Fitting a Minibinder to a Glutamate Dehydrogenase Surface

A protein surface that mixes charged and nonpolar side chains poses a double problem: a binder must cover the nonpolar groups while leaving the charges either paired or in water. The site considered here, on NAD-specific glutamate dehydrogenase from Caminibacter mediatlanticus, sets tyrosine, methionine and leucine among lysines and glutamates. The binder is a helical protein of 64 residues.

Target sequence: MKARYEYAKKGGNINLDSIDNSAGVNISDYEVNMKIILNKLVDEKKLTENYKNNILKELTNEVVKKVLTNSSLQSKHLSIKNPTKEEIINILNILDNTDFFKREYFYLPNNDSIDLIFKNNKIIRPAYAIIMLYNKIYKKRYLLKNNLATDEKYLFEYFPKTFVKMFRNEILNHPLKKEIIATQMVK

Starting binder sequence: MTAAERSYRRRALILVEVVAEDPGTYEAADRILSRAIESGELPPDSQEFMRRVRRRALEAYRRQ

The predicted pose of the binder on its target:
């Protein structure tokens, strides 16, 4: 009994990490995605290891600013939006049909008990944050599965402007190009 | 000139353009250029080229 509850509290992370790896890129991967490009250039002897580390060090502050801005906008969005019970039920019904989401992992109610996550006709923030997180994962997988993550504008908006100017062609040939685009499309 | 030297020189010239377009990029650009110069990885001709480019980045910044 206790092991089942402990697993339910933690199990989403284990299962999500396995599922999320196929969906691609999260916000903590900015440095990794720059390294993919820079390491290839080092392997091709077009940059040195020292130059790669120099670029990463100096552009990481710009990446931190992007991360903090995105986090702030998401927090503001959660505070302003007030979805209806019907809208939340529709999202949960879609998520129920995926292989990466179960309501019981997060103590989310069935449809008949949806009122339990509403207070004064407003969804409680912890439930809303979880539901929106998995809805973004669903949308990203949908975009990738249907080959809809193709607009390179999102790719150039992802990387720091300086990095884009320095490495434009390498970015266009990034092995995770579609995953990066999908991540930007669902933000 | 090696492929790495050509890459260093080209990307240094791009950093001047970046600073000219957005002066907020100057400190990062200056540190990138300075560390490349100080690395000891470039022969004297390329170090001098990088120093000239670093001065151009400063001038581009000051025109703002």
């Amino acid at each position: 009994m206790k092991a089942r509850y402990e697993y339910a509290k933690k199990g989403g992370n284990i299962n999500l990490d396995s599922i999320d790896n196929s969906a691609g890129v999260n916000i903590s991967d900015y440095e990794v995605n720059m390294k993919i490009i820079l390491n290839k250039l080092v392997d091709e002897k077009k940059l040195t290891e020292n130059y790669k580390n120099n670029i990463l060090k100096e552009l990481t502050n710009e990446v931190v600013k992007k991360v903090l801005t995105n986090s702030s906008l998401q927090s503001k969005h959660l505070s302003i939006k007030n979805p209806t019970k019907e809208e939340i039920i529709n999202i949960l019904n879609i998520l129920d049909n995926t292989d990466f989401f179960k309501r019981e992992y997060f103590y989310l109610p069935n449809n008949d008990s949806i009122d339990l996550i509403f207070k004064n006709n407003k969804i409680i923030r912890p439930a809303y944050a979880i539901i929106m997180l998995y809805n973004k994962i669903y949308k990203k997988r949908y975009l990738l599965k249907n080959n809809l993550a193709t607009d390179e504008k999102y790719l150039f908006e992802y990387f720091p402007k300086t990095f884009v100017k320095m490495f434009r062609n390498e970015i266009l040939n990034h092995p995770l190009k579609k995953e990066i685009i999908a991540t930007q499309m669902v933000k | 000139m090696t492929a790495a030297e050509r890459s260093y020189r080209r990307r240094a010239l791009i950093l001047v353009e970046v600073v000219a377009e957005d002066p907020g990029t100057y400190e990062a650009a200056d540190r990138i250029l300075s560390r490349a110069i100080e690395s000891g990885e470039l022969p004297p001709d390329s170090q001098e080229f990088m120093r000239r480019v670093r001065r151009r980045a400063l001038e581009a910044y000051r025109r703002q």

All structures and outcomes here come from computing and comparing predicted interfaces, not from measurement.

At the start, the binder's first helix runs from the target loop around Lys46 to the target's Thr162, Lys165 and Met166. Its second helix lies against the target helix bearing Tyr51, Asn54 and Glu58. Each mutant is made from, and compared with, the best design so far, called the template.

Mutant 1. The change is S7T, and the predicted verdict is that it destabilizes binding. In the template, Ser7 of the binder's first helix rests against target Lys46 and hydrogen-bonds to its backbone. Threonine keeps the hydroxyl but adds a methyl branch, which may crowd the loop or suit the helix poorly. The mutant cannot be placed reliably on the target, so both explanations are conjecture. Serine stays.

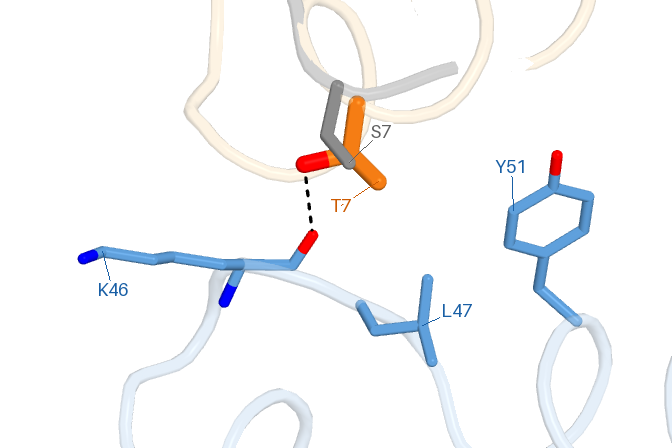
The S7T change beside target Lys46, Leu47 and Tyr51, with the old side chain gray, the new one orange and target residues blue. Dashes in these pictures mark polar contacts in a single prediction; the description keeps to bonds found in a majority of the models.

Mutant 2. Together, I14F and E21M render the binder less sticky toward the target in the prediction. Binder Ile14 lies against target Lys165 and Met166, while binder Glu21 forms a salt bridge with that same lysine. Methionine cannot supply the charge, and phenylalanine needs more room than isoleucine. Either could be responsible, since the mutant's binding geometry is uncertain, and neither is kept.

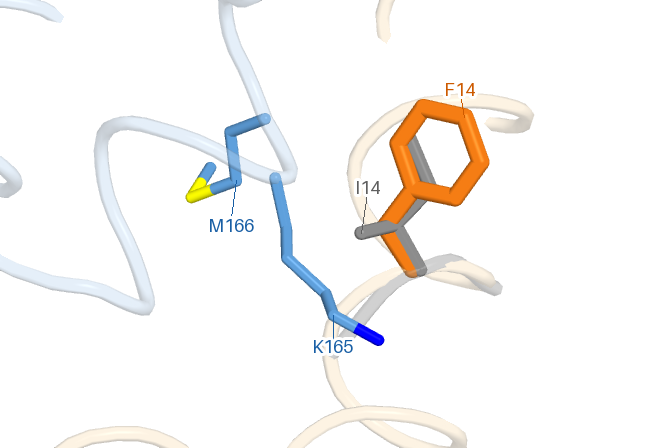
The I14F change near target Lys165 and Met166, with the mutant laid onto the template's pose.

Mutant 3. Swap in Y8F and E41L, and the design ends up a weaker predicted binder. The binder's Tyr8 and its loop residue Glu41 both hydrogen-bond to target Thr48, and they touch target Tyr51 and Asn50, respectively. Neither new side chain can form such a bond. No dependable complex emerges to separate their effects, and the template stands.

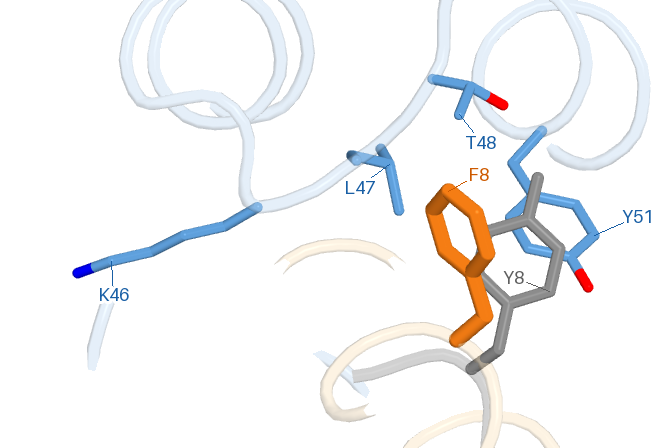
The Y8F change among target Lys46, Leu47, Thr48 and Tyr51.

Mutant 4. The binder with I32S and R35Y is predicted to be a weaker hit than the template. On the binder's second helix, Ile32 covers target Tyr51 and Glu58, while Arg35 lies along target Asn54 and Lys57 and pairs with Glu58. Tyrosine would relieve the repulsion from Lys57 but forfeit the salt bridge, and serine would give up nonpolar surface. The mutant's own contacts are unresolved, and both changes are dropped.

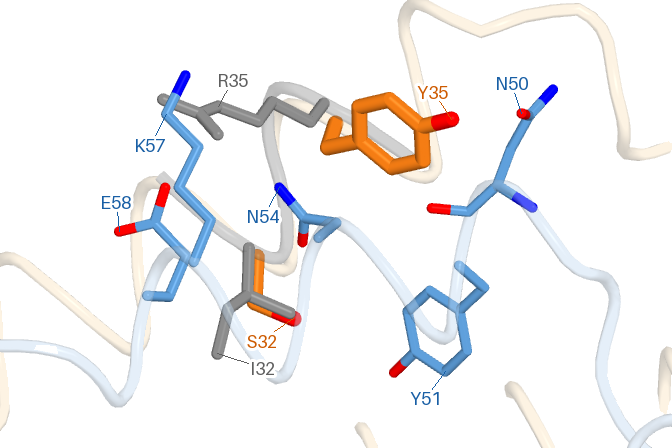
The R35Y and I32S changes with target Asn50, Tyr51, Asn54, Lys57 and Glu58.

Mutant 5. The pairing of V18W with I32S merits a look because it is expected to impair binding. Binder Val18 sits against target Thr162 and Lys165, where a bulky indole may not fit. However, the mutant again lacks Ile32, and no trustworthy arrangement is found, so tryptophan cannot be singled out. The starting design remains the template.

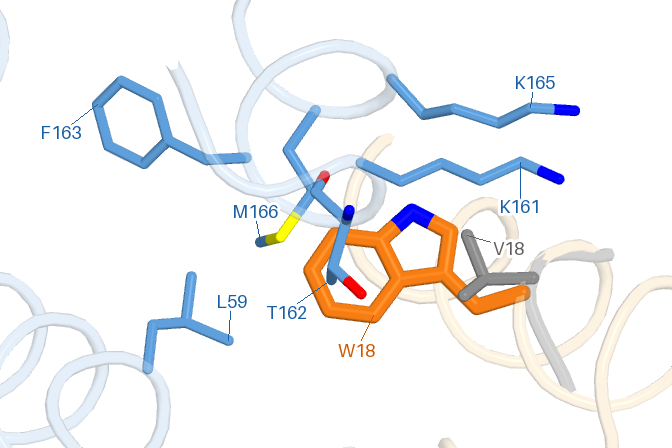
The V18W change near target Thr162, Lys165 and Met166, with the mutant superimposed on the template's pose.

Mutant 6. The binder is modified through Y8A, and its predicted affinity rises. Ala8 still touches target Tyr51 but gives up tyrosine's hydrogen bond to target Thr48, and the backbone hydrogen bond between binder Ile32 and target Asn54 also disappears. These losses do not explain the gain. Perhaps accommodating the large ring costs more than its hydrogen bond returns. This mutant becomes the template.

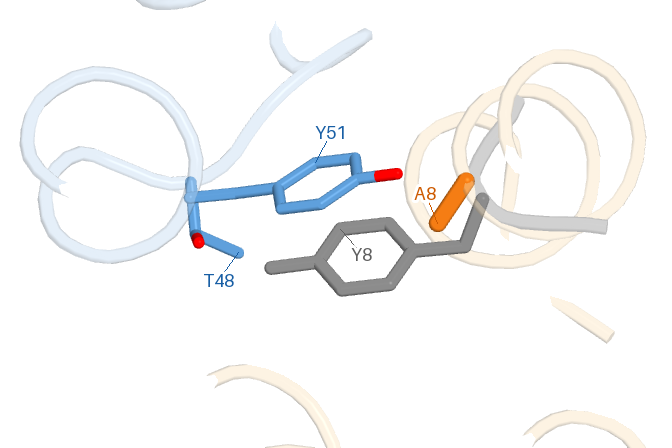
The Y8A change beside target Thr48 and Tyr51.

Mutant 7. The changes are A8F and A28G, and the computed effect on binding is destabilizing. In the template, binder Ala8 meets target Tyr51, and Ala28 on the second helix meets target Glu58. Phenylalanine returns a large ring to position 8, while glycine removes a contacting methyl group and tends to loosen helices. Either might account for the absence of a well-defined complex. Both alanines are retained.

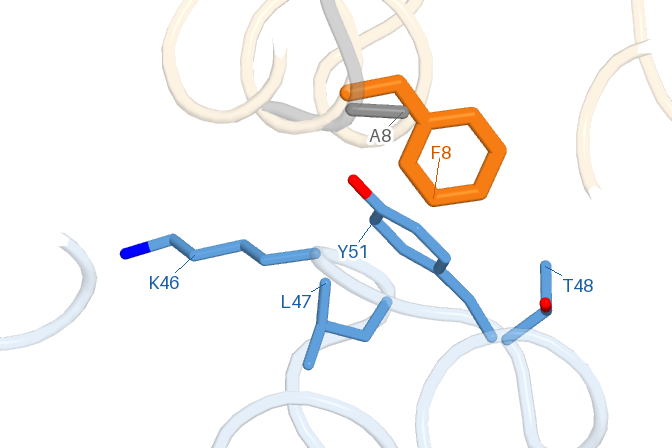
The A8F change with target Lys46, Leu47, Thr48 and Tyr51.

Mutant 8. As modelled, A4I and S7E make the binder far stickier toward the target. Binder Ala4 touches target Lys46 and shares a backbone hydrogen bond with Lys45, whereas Ile4 spreads along Lys45, Lys46, Leu47 and Thr48. Binder Glu7 stays against Lys46 without serine's hydrogen bond. Broader coverage of this loop plausibly outweighs the packing lost between binder Ala8 and target Tyr51, and between binder Ile32 and target Ile55. Neither change is tested alone, and both enter the template.

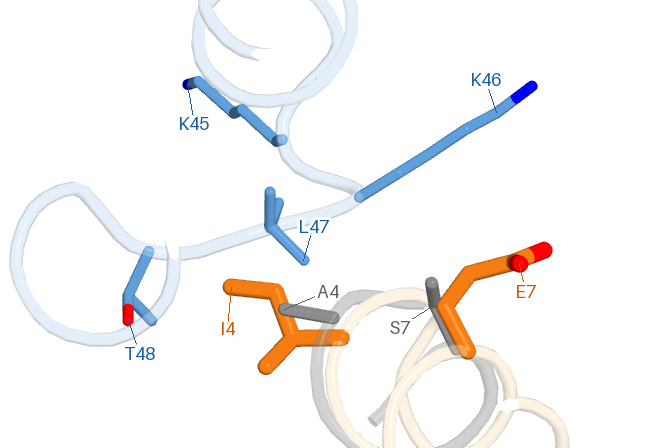
The A4I and S7E changes along target Lys45, Lys46, Leu47 and Thr48.

Mutant 9. Introduce E7D, and the design ends up a far weaker binder in the prediction. Asp7, like Glu7, rests against target Lys46 and carries a negative charge, so the contacts do not account for so large a drop. Aspartate holds its charge closer to the backbone and favors helices less, which may contribute. Glutamate stays.

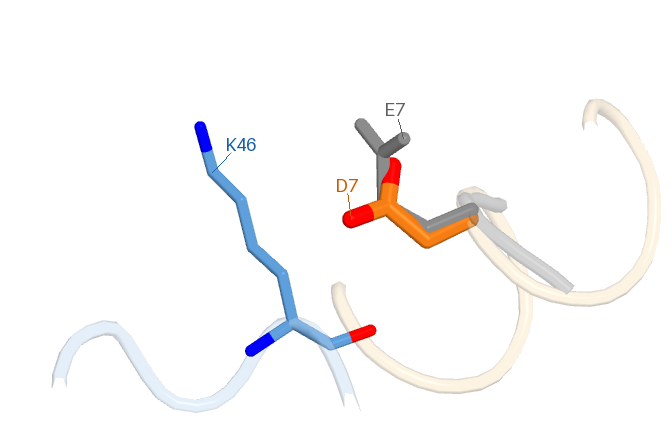
The E7D change next to target Lys46.

Mutant 10. With I4Q and R11K, the binder is a much weaker predicted hit than the template. Glutamine puts a polar amide where Ile4 covers the target loop. Binder Arg11 lies against target Met166 and Phe167, hydrogen-bonds to the Met166 backbone and pairs with target Glu170. Lysine preserves the charge but not arginine's flat array of hydrogen-bond donors. The mutant has no reliable placement to show which loss matters, and it is set aside.

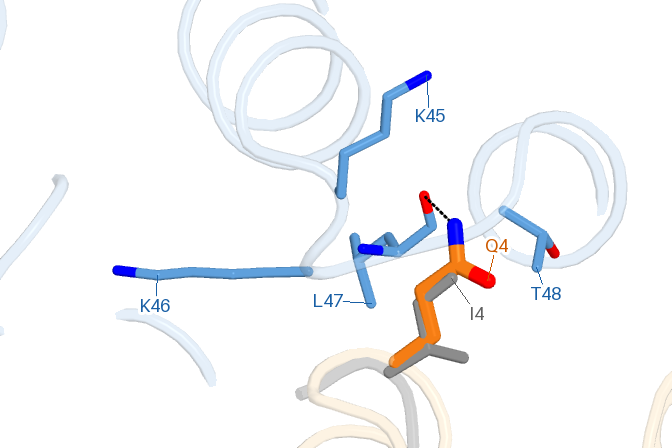
The I4Q change beside the target loop from Lys45 to Thr48.

Mutant 11. The combination of I4Y and L15N deserves attention because it greatly impairs predicted binding. Tyrosine replaces the compact Ile4 with a long, rigid side chain at the target loop. Asparagine replaces binder Leu15, a nonpolar partner of target Met166. A poor fit at the first site or lost hydrophobic contact at the second could be the cause, but the modelled complex is too uncertain to tell. The template is unchanged.

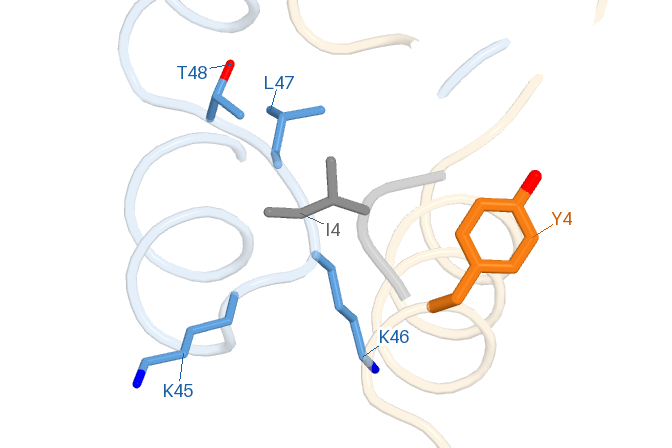
The I4Y change at target Lys45 through Thr48, with the mutant laid onto the template's pose.

Mutant 12. When the binder is modified through A8L and R11N, its computed affinity rises. Ala8 only grazes target Tyr51, whereas Leu8 settles against it. Asn11 gives up arginine's links to target Glu170, Phe167 and the Met166 backbone, but still touches Met166 and now hydrogen-bonds to Tyr51. Binder Arg10 takes over the bond to the Met166 backbone. Elsewhere, binder Ala3 reaches target Lys46, binder Glu7 shifts from Lys46 to Leu47, and binder Val18 leaves target Lys165. The gain may come from serving both the ring and the hydroxyl of Tyr51. Both changes are carried forward.

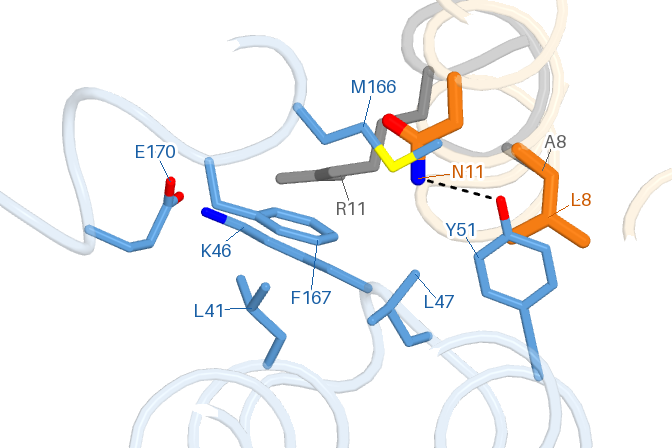
The R11N and A8L changes among target residues including Leu47, Tyr51, Met166, Phe167 and Glu170.

Mutant 13. The change is R10M, and the prediction is that it destabilizes binding. Binder Arg10 hydrogen-bonds to the backbone of target Met166, whereas Met10 has no side-chain donor and makes no consistent contact with the target. Because this change is made alone, it is fair to infer that the bond is useful, although the lost charge may also matter. Arginine is retained.

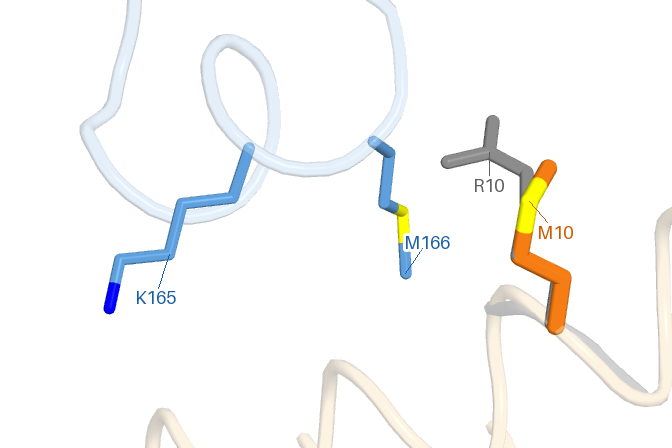
The R10M change near target Lys165 and Met166.

Mutant 14. In the prediction, I4V and E7S leave the binder about as sticky as before. Val4 no longer reaches target Lys45 but still covers Lys46, Leu47 and Thr48. Ser7 exchanges glutamate's contact with target Leu47 for a hydrogen bond to the Lys46 backbone. Each change may be harmless, or a loss at one position may offset a gain at the other. The template keeps Ile4 and Glu7.

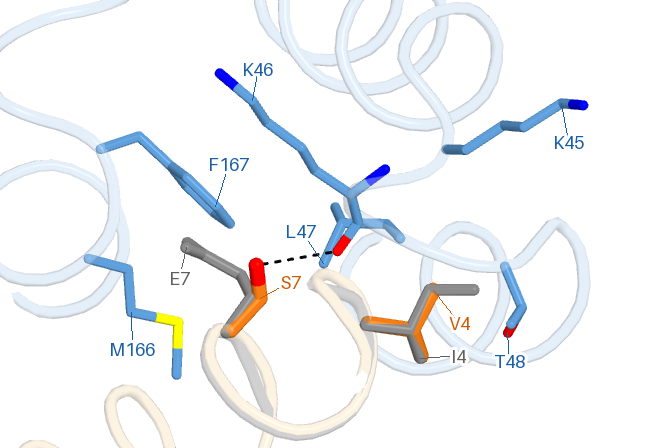
The I4V and E7S changes with target Lys45 through Thr48, Met166 and Phe167.

Mutant 15. Swap in R10M and T25R, and the result is a far weaker predicted binder. Methionine again removes the donor for the target's Met166 backbone. Thr25, on the binder's second helix, has no persistent contact with the target, yet the drop exceeds that for R10M alone, suggesting that Arg25 adds a penalty. Repulsion from nearby target lysines is possible, but no credible bound structure is available to support it. Neither change is kept.

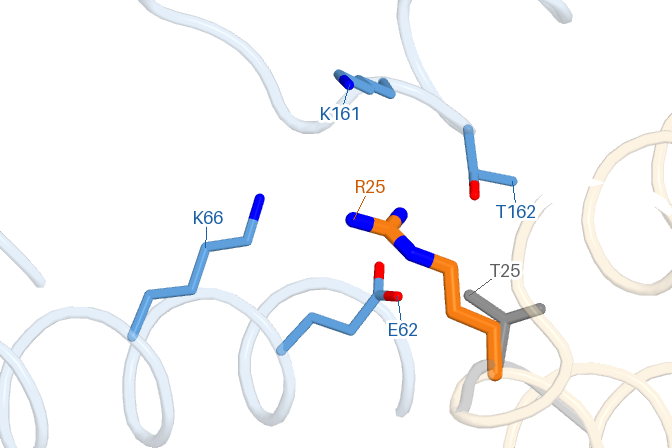
The T25R change near target Glu62, Lys66, Lys161 and Thr162, with the mutant superimposed on the template's pose.

The best design is therefore mutant 12, which differs from the start by A4I, S7E, Y8L and R11N. It is predicted to bind far better than the starting design, and its interface is modelled with confidence.

Final binder sequence: MTAIERELRRNALILVEVVAEDPGTYEAADRILSRAIESGELPPDSQEFMRRVRRRALEAYRRQ

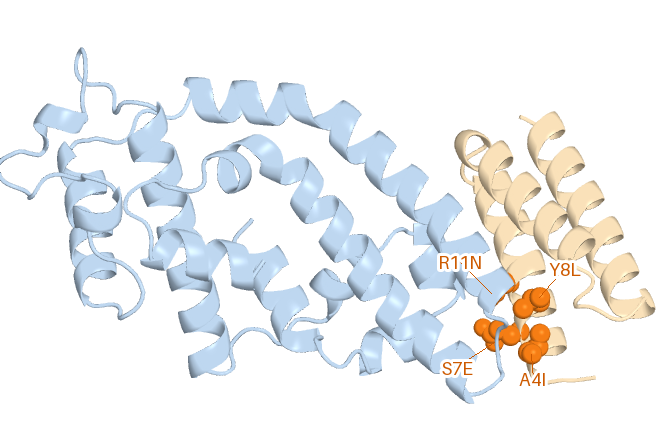
The whole final complex, with the target pale blue, the binder pale orange and the side chains that differ from the start as orange spheres.

The predictions favor a binder whose first helix covers the target loop from Lys45 to Thr48 with a branched aliphatic residue at position 4. Isoleucine there with glutamate at position 7 does about as well as valine with serine. Against target Tyr51, they prefer alanine to tyrosine at binder position 8, and prefer still more a leucine accompanied by Asn11. In that setting, binder Arg10 supplies the hydrogen bond to the target's Met166 backbone.

The rest of the favored interface is inherited, and its residues are changed only in pairs, if at all. The binder's nonpolar Ile14, Leu15 and Val18 cover the target's Met166 and Thr162 region, and its Ile32 and Ala36 meet Tyr51. Around them, binder Glu21 pairs with target Lys165, binder Arg31 and Arg35 pair with target Glu58, and binder Glu41 hydrogen-bonds to target Thr48. The predictions disfavor threonine or aspartate at position 7 and methionine at position 10. With less certainty about the individual causes, they also argue against adding aromatic rings to this face, making its nonpolar contacts polar, or placing arginine at position 25.